Reading a minibinder's interface with TATA-box-binding protein

The starting design is an 89-residue minibinder set against TATA-box-binding protein from the TACK group of archaea. Its first strand pairs with a target strand, its first helix lies across the target's sheet, and its second strand meets a target loop.

Target sequence: MPQTKPIVSIENVVASASVDQRMDLNEITRKFADVEYHPDQFPGLVFRIKSPKTATLIFSSGKMVCTGAKSETMSRKAVKLVVQQLRKGGIKVKRCSCNYSEYCSLN

Starting binder: SFHIWDLEMVDGFYEPLDEDALNILLAVAAYMYEEGKKEMNFYAPYINSDGEEDTAYVIAVYDPDSDSYILDLYADNGDTSRLRARRVN

Predicted structure:
């Protein structure tokens, strides 16, 4: 029986978005040197950006989950930056839902 | 969507590799919430009870009674822990 009773609690801002398409995570891995994708250990690809310092999980379903931002505004900015970088790197992301109201793109 | 999530250690031993590792566990719970997934199994890095970088096997399960996600972590050296992730907004 563990004797410890400490409860470590953190609250963190998490933003969810969807690009409403399938994503080829192997293609992203081939085109971006800094991403982490180890499907034998974790089903999502981890895409990090430095400003704001965040990690965005990208799943083959098109779901994206951004963590590490300090506010809702910065979370939305981070997701938009990730989509921008994907496009610059040659990944076809058809829906530009990051420029639309949160009711359509982040939900 | 936008949610504030709480991650709480309920029992056992867990030391995250870094803040990023904690944030990724919360992101998994958020993913499960958005997809309606009731269970996910995966590996995650942590600092083991010997102070060394190691890997834990994670079983994350939705608990409908508390509307939260229970993450049970298991490592080969016998370390175990339970974390709970829930929305607070």
């Amino acid at each position: 029986m563990p004797q410890t009773k400490p409860i470590v609690s953190i609250e963190n801002v998490v933003a969810s978005a969807s690009v409403d398409q399938r994503m080829d995570l192997n293609e992203i891995t081939r085109k971006f040197a800094d991403v982490e994708y180890h499907p034998d250990q974790f089903p999502g690809l981890v895409f990090r950006i430095k400003s704001p310092k965040t990690a965005t999980l990208i799943f083959s379903s098109g779901k994206m989950v951004c963590t590490g931002a300090k506010s809702e505004t910065m979370s939305r900015k981070a997701v938009k930056l990730v989509v921008q970088q994907l496009r610059k790197g040659g990944i076809k992301v058809k829906r530009c839902s990051c420029n639309y109201s949160e009711y359509c793109s982040l939900n | 969507s936008f949610h504030i999530w709480d991650l709480e250690m309920v029992d056992g031993f867990y030391e995250p590799l870094d803040e990023d590792a904690l944030n990724i566990l919360l992101a998994v719970a958020a993913y499960m919430y958005e997809e309606g997934k009731k269970e996910m199994n995966f590996y995650a890095p942590y600092i083991n009870s010997d102070g060394e970088e190691d890997t834990a096997y994670v079983i994350a399960v939705y608990d409908p009674d508390s509307d939260s996600y229970i993450l049970d972590l298991y490592a080969d050296n016998g370390d175990t822990s339970r974390l709970r992730a829930r929305r607070v907004n």

Every structure and binding effect here is computed, not measured. Each variant edits the incumbent, the best binder so far, and its edits carry forward only if it takes that place.

The first variant changes A to V at position 27, a helix site resting on target L57, V65 and T67, and F to T at position 42, which meets the target's own F42. Does it hold the target more tightly? Seemingly not; its predicted grip loosens. No reliable pose emerges, so crowding at 27 and the lost ring at 42 are only possible causes.

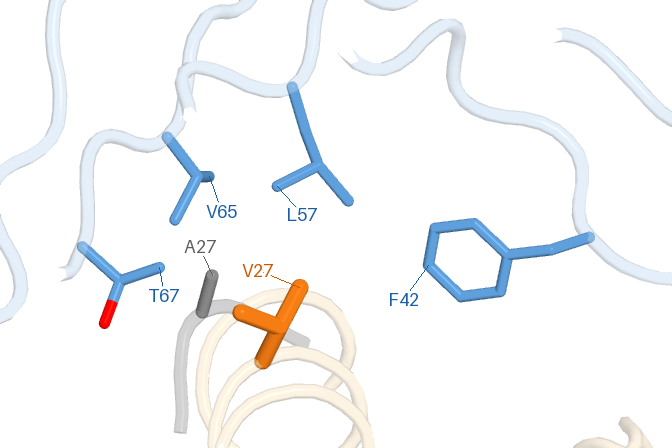
A to V at position 27, with the old side chain gray, the new one orange, and target F42, L57, V65 and T67 blue. Dashes in these pictures mark polar contacts in a single prediction; the description keeps to bonds found in a majority of the models.

Binder L7 makes a backbone hydrogen bond with target I10. Would L to F at position 7 bind better or worse than the incumbent? Neither; the prediction is about the same. The phenylalanine loses that bond and only grazes target I7 and V8, but gains elsewhere, including binder I24 against target L57, may compensate.

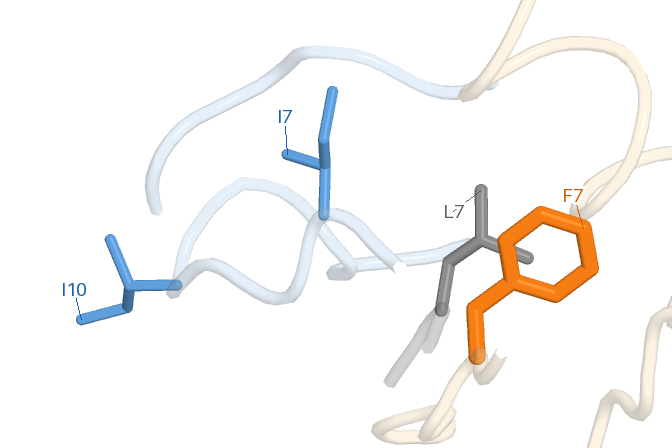
L to F at position 7, beside target I7 and I10.

Suppose the binder carries D to L at position 11, a loop site with no steady target contact, and F to Y at position 42, against target F42. Would it be a poorer binder? Yes, it is predicted to be poorer. Its placement is uncertain, so contacts cannot say whether the greasier loop or the added hydroxyl is responsible.

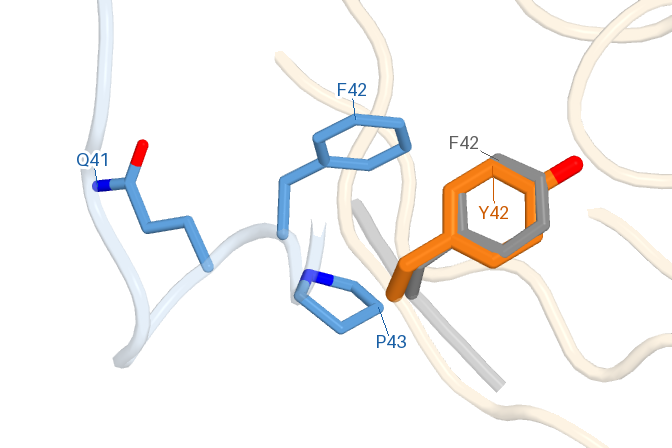
F to Y at position 42, with target Q41, F42 and P43.

Binder I4 leans on target E11, and binder D20 forms a salt bridge with target R48. What would you anticipate from I to H at position 4 with D to R at position 20? A decline in modelled binding. The histidine merely brushes target N12, V13 and E72, while the arginine lies against R48. Turning attraction into repulsion is a plausible cause, though neither edit is tested alone.

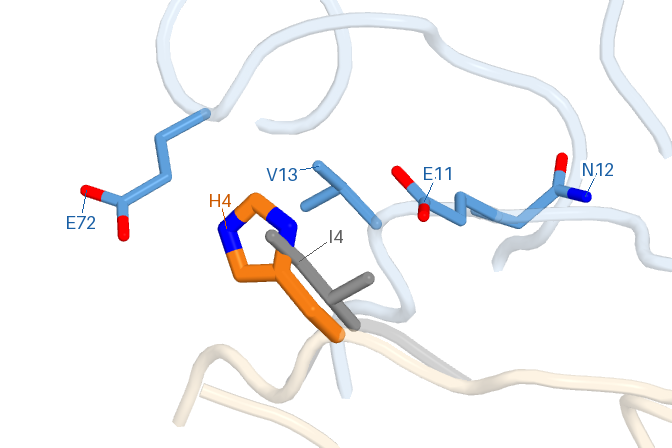
I to H at position 4, among target E11, N12, V13 and E72.

Binder Y43 rests on target Q41 and shares a backbone hydrogen bond with it. Does Y to Q at position 43 leave binding intact? Yes, predicted binding is essentially untouched. Glutamine keeps both interactions, which suggests that this site does not need an aromatic ring.

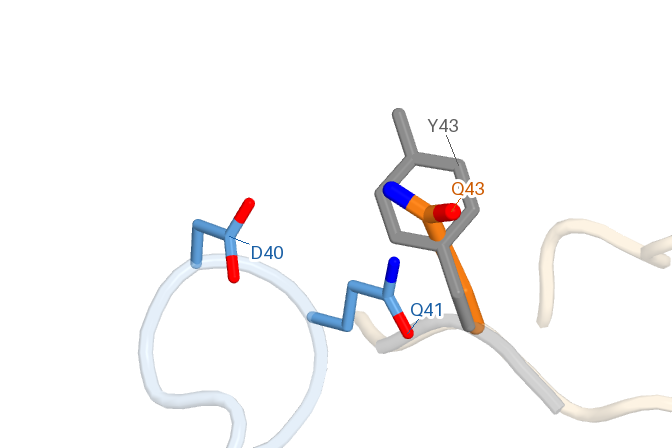
Y to Q at position 43, near target D40 and Q41.

On the helix, binder Y31 touches target F59 and K63, and binder E35 also touches K63. Does Y to V at position 31 with E to Y at position 35 help or harm? It harms computed binding, and no dependable pose results. Valine may be too short to cover the tyrosine's patch, but losing an acid near a target lysine could also matter.

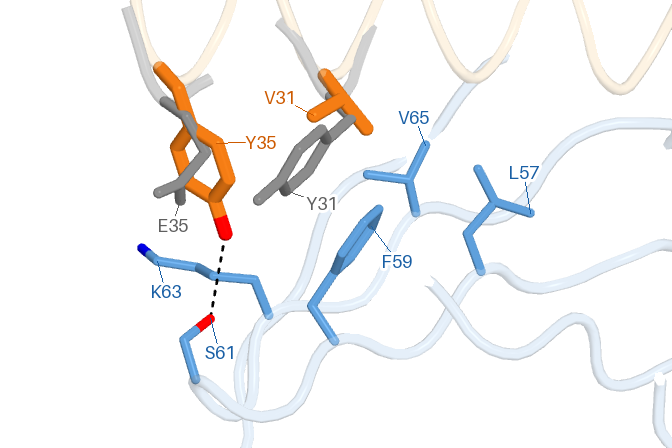
Y to V at position 31 and E to Y at position 35, with target F59, K63 and V65.

Next come F to K at position 2, where the ring meets target V13 and E72, and A to Y at position 27, over target L57, V65 and T67. Does this variant hold on more tightly? Seemingly not; its predicted grip loosens greatly. With no trustworthy pose, one can only infer that tyrosine lacks room beneath the helix, that lysine poorly replaces the ring, or both.

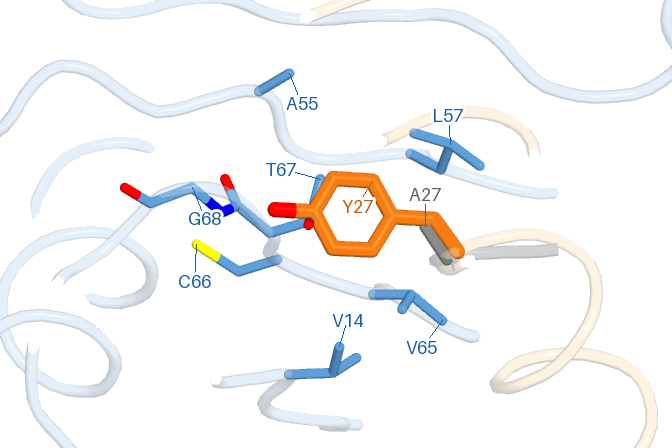
A to Y at position 27, laid onto the incumbent's pose, with target V14, L57, V65 and T67.

Binder D6 hydrogen bonds to target S9 and sits near target E11, while binder E34 touches target S16. Would D to K at position 6 with E to D at position 34 bind better or worse? Far better, by prediction, and this variant becomes the incumbent. The lysine lies against E11, and the shorter aspartate hydrogen bonds to S16. Binder E19 and L22 also gain contacts with target I10 and V8, respectively. Replacing repulsion between two acids with opposite charges probably helps, although the edits cannot be credited separately.

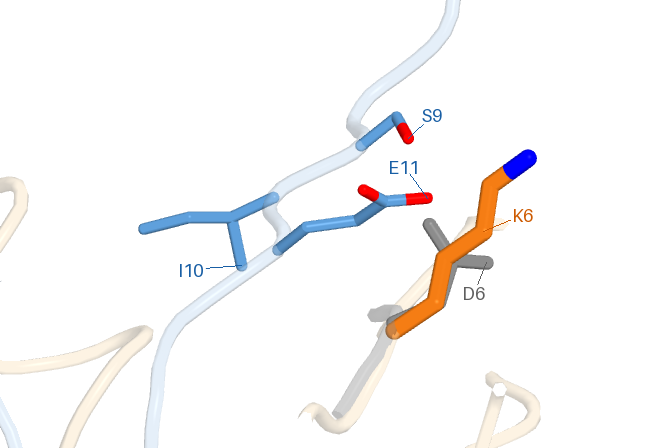
D to K at position 6, alongside target S9, I10 and E11.

Binder L22 now nestles against target V8 and I10. Suppose it changes, L to M at position 22. Is the binder poorer? No, it is predicted to be about as good as before. Methionine gives up V8 but keeps I10, so another sizeable hydrophobic side chain seems sufficient.

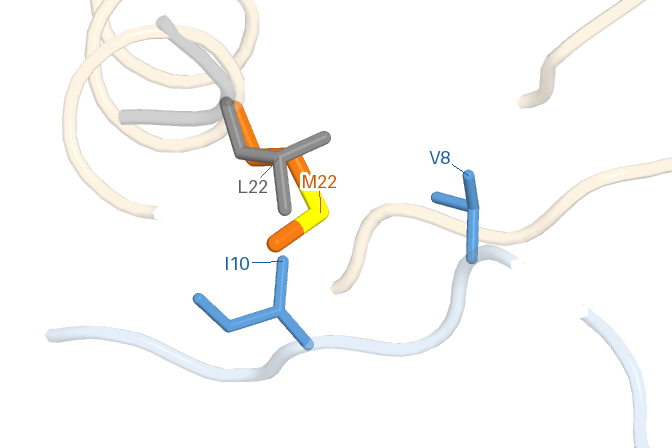
L to M at position 22, with target V8 and I10.

Binder M9 pairs through its backbone with target V8, and binder A27 sits on target L57, V65 and T67. What would you expect from M to Y at position 9 with A to G at position 27? Essentially no change in computed binding. Tyrosine preserves the backbone bond, which needs no particular side chain. Glycine scarcely reaches the three target residues, suggesting that alanine's methyl group adds little.

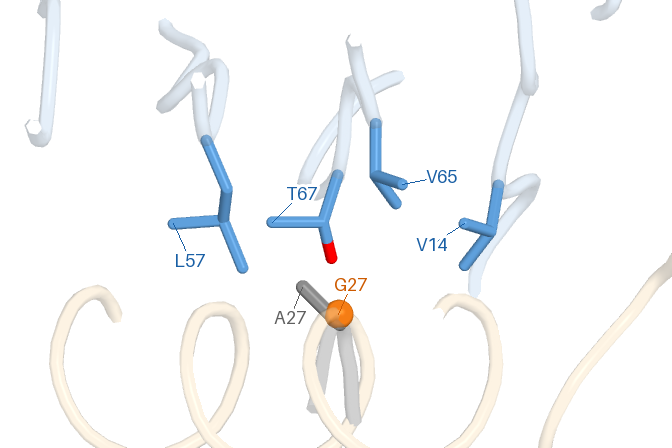
A to G at position 27, over target V14, L57, V65 and T67.

Binder V28 contacts target F42. Does V to L at position 28 leave binding intact? Yes, it is essentially unchanged in the prediction. Leucine keeps F42 and also reaches target F59. This aromatic patch appears to accept either hydrophobic side chain, and the extra contact brings no clear benefit.

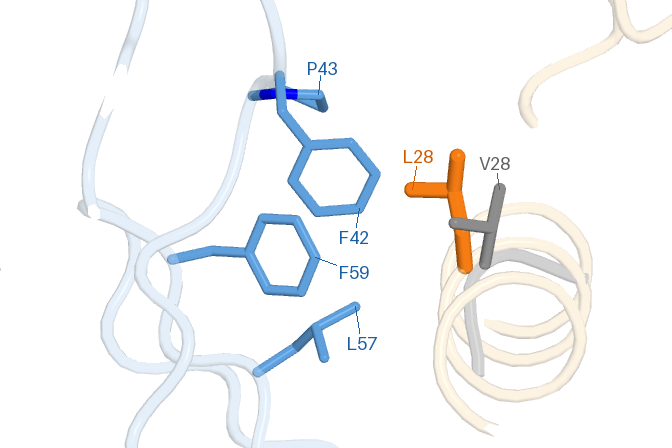
V to L at position 28, near target F42, P43, L57 and F59.

Binder S1 pairs with the backbone of target S16, and binder Y31 covers target F59, K63 and V65. Does S to T at position 1 with Y to W at position 31 help or harm? It harms predicted binding. Threonine keeps the backbone bond, whereas tryptophan retains F59 but trades K63 and V65 for target F42 and P43. That shift makes the larger ring the likelier cause.

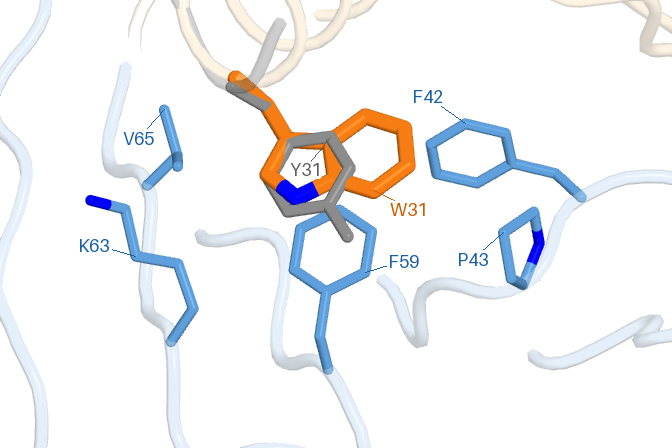
Y to W at position 31, with target F42, P43, F59, K63 and V65.

Now take K to L at position 6, beside target E11, and L to F at position 7, which holds target I10 by both backbone bonding and packing. Is the grip tighter? Seemingly not; the modelled grip is much looser. The new leucine touches target S9 instead of E11, and the phenylalanine keeps only the backbone bond. Since the position 7 edit alone is neutral in the starting design, suspicion falls on the lost positive charge, though the two backgrounds differ.

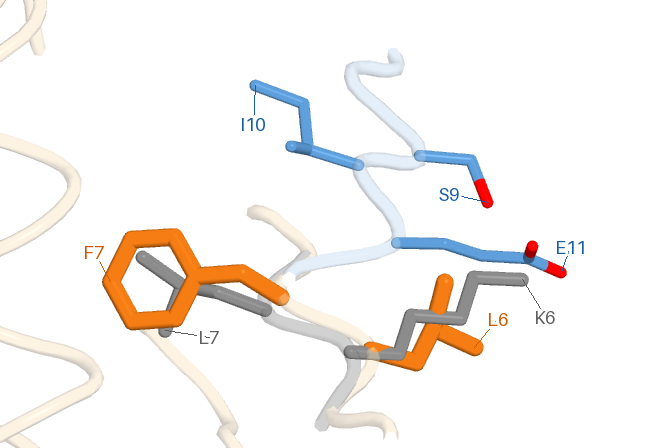
K to L at position 6 and L to F at position 7, along target S9, I10 and E11.

Binder F13 lies in a loop and has no lasting contact with the target. Would F to N at position 13 bind better or worse? Better, the prediction says, making this the new incumbent. Asparagine has no steady contact either, and binder E19 leaves target I10, so the contacts do not explain the gain. A polar residue may simply suit the loop.

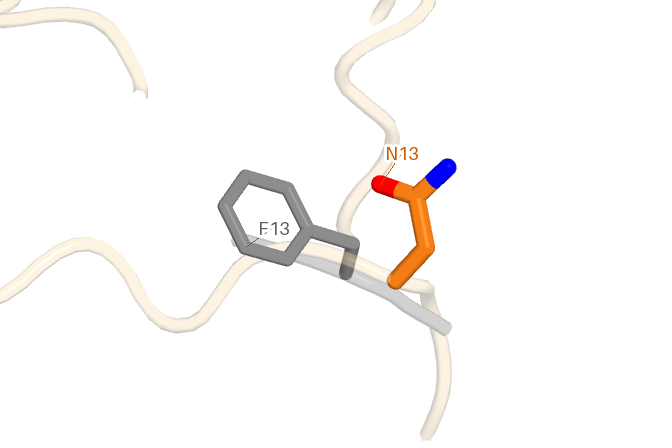
F to N at position 13, with no target residue near enough to draw.

Suppose K to I at position 6, next to target E11, accompanies D to A at position 20, the salt bridge partner of target R48. Is this a poorer binder? Yes, a far poorer one by computation. Isoleucine still touches E11, while alanine hardly reaches R48. Both edits remove a charge that complements the target, which likely explains the loss without showing which matters more.

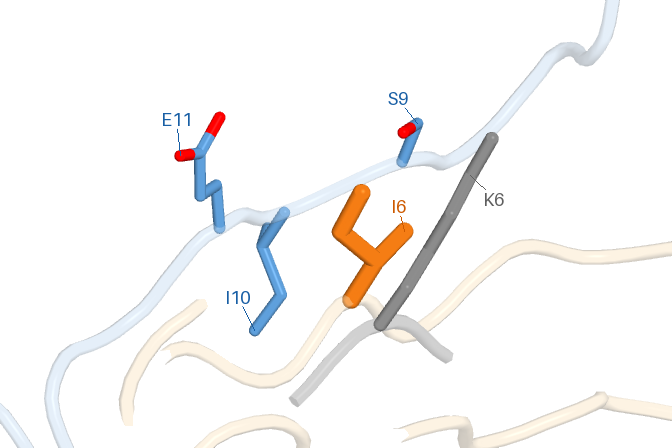
K to I at position 6, beside target S9, I10 and E11.

Binder E15, in a loop, touches target V8, and binder L26, on the helix, touches target I10. What would you anticipate from E to L at position 15 with L to E at position 26? An improvement in predicted binding, so both edits join the incumbent. The leucine has no steady target contact, and binder K6 no longer rests on target E11. The glutamate, however, lies against I10 and N12 of the target and hydrogen bonds to its N12 and T67. Satisfying these polar groups plausibly drives the gain, though the loop edit may contribute.

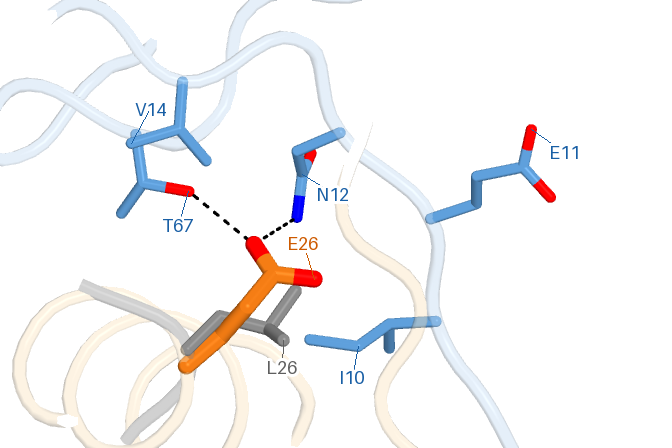
L to E at position 26, with target I10, N12, V14 and T67.

Binder E19 only skims target I7, I10 and K70, while binder A27 rests on target L57 and T67. Does E to M at position 19 with A to I at position 27 leave binding intact? No, it severely impairs modelled binding, and the binder finds no convincing placement. A branched side chain may wedge the helix off the sheet, but the methionine's part is unknown.

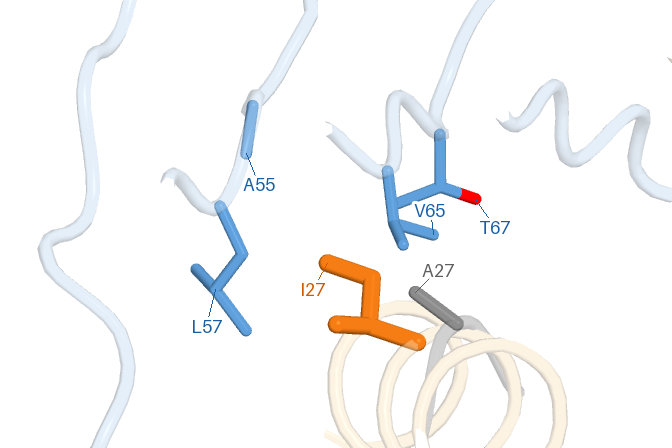
A to I at position 27, with target A55, L57, V65 and T67.

Binder W5 pairs with the backbone of target N12 and covers target V14, and binder L22 touches target I7 and I10. Does W to Q at position 5 with L to T at position 22 help or harm? It harms predicted binding greatly. Glutamine keeps both partners, threonine keeps only I10, and binder L7 and E26 lose their packing on I10. The smaller, more polar pair probably covers this hydrophobic stretch less well.

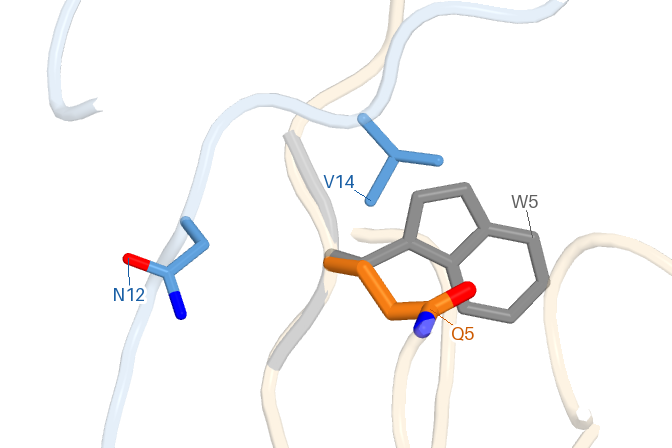
W to Q at position 5, near target N12 and V14.

Consider A to L at position 27 alone, where alanine meets target L57 and T67. Does this variant hold the target more tightly? Seemingly not; its predicted grip loosens sharply. Leucine reaches target A55, L57, V65, C66 and T67, but binder I24 loses target L57 and binder Y31 loses target V65. Its bulk seems to unseat the helix, an inference that fits the losses in variants with valine, tyrosine or isoleucine here, as well as the tolerance of glycine.

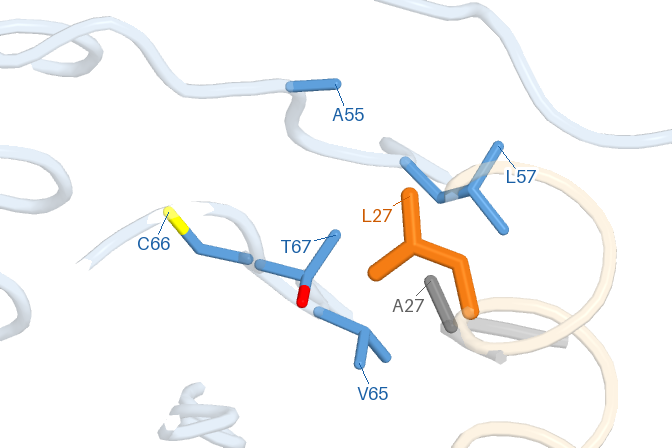
A to L at position 27, among target A55, L57, V65, C66 and T67.

The best design overall carries D to K at position 6, F to N at position 13, E to L at position 15, L to E at position 26 and E to D at position 34. It is predicted to bind far better than the start, with a confidently modelled interface.

Final binder: SFHIWKLEMVDGNYLPLDEDALNILEAVAAYMYDEGKKEMNFYAPYINSDGEEDTAYVIAVYDPDSDSYILDLYADNGDTSRLRARRVN

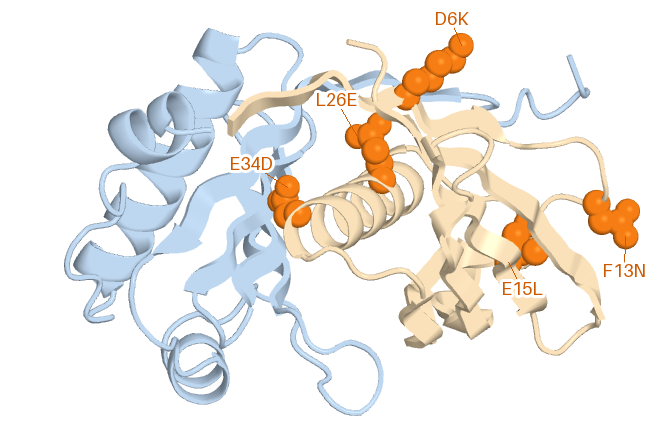
The final complex, with the target pale blue, the binder pale orange, and side chains that differ from the start as orange spheres.

For this target, the predictions favor a binder strand that pairs through positions 1, 3, 5, 7 and 9 with the target's backbone from V8 to S16, plus a backbone bond from position 43 to target Q41. Positions 9 and 43 tolerate other side chains. Substantial hydrophobic residues appear useful at binder F2, against target V13 and its neighbors, at W5 over target V14, and at L22 by target I7 and I10. Binder V28 and F42 meet target F42, while binder Y31 spans target F59, K63 and V65. Much of the evidence for these preferences comes from paired edits.

The predictions also favor matching the target's polar groups: lysine at 6 in the neighborhood of target E11, aspartate at 20 for target R48, glutamate at 26 for target N12 and T67, and aspartate at 34 for target S16 and K63. Away from the interface, they prefer asparagine to phenylalanine at 13. They argue against like charges or nonpolar replacements opposite target E11 and R48, against valine or tryptophan at 31, and most clearly against anything bulkier than alanine at 27, where the helix lies close to the target's sheet.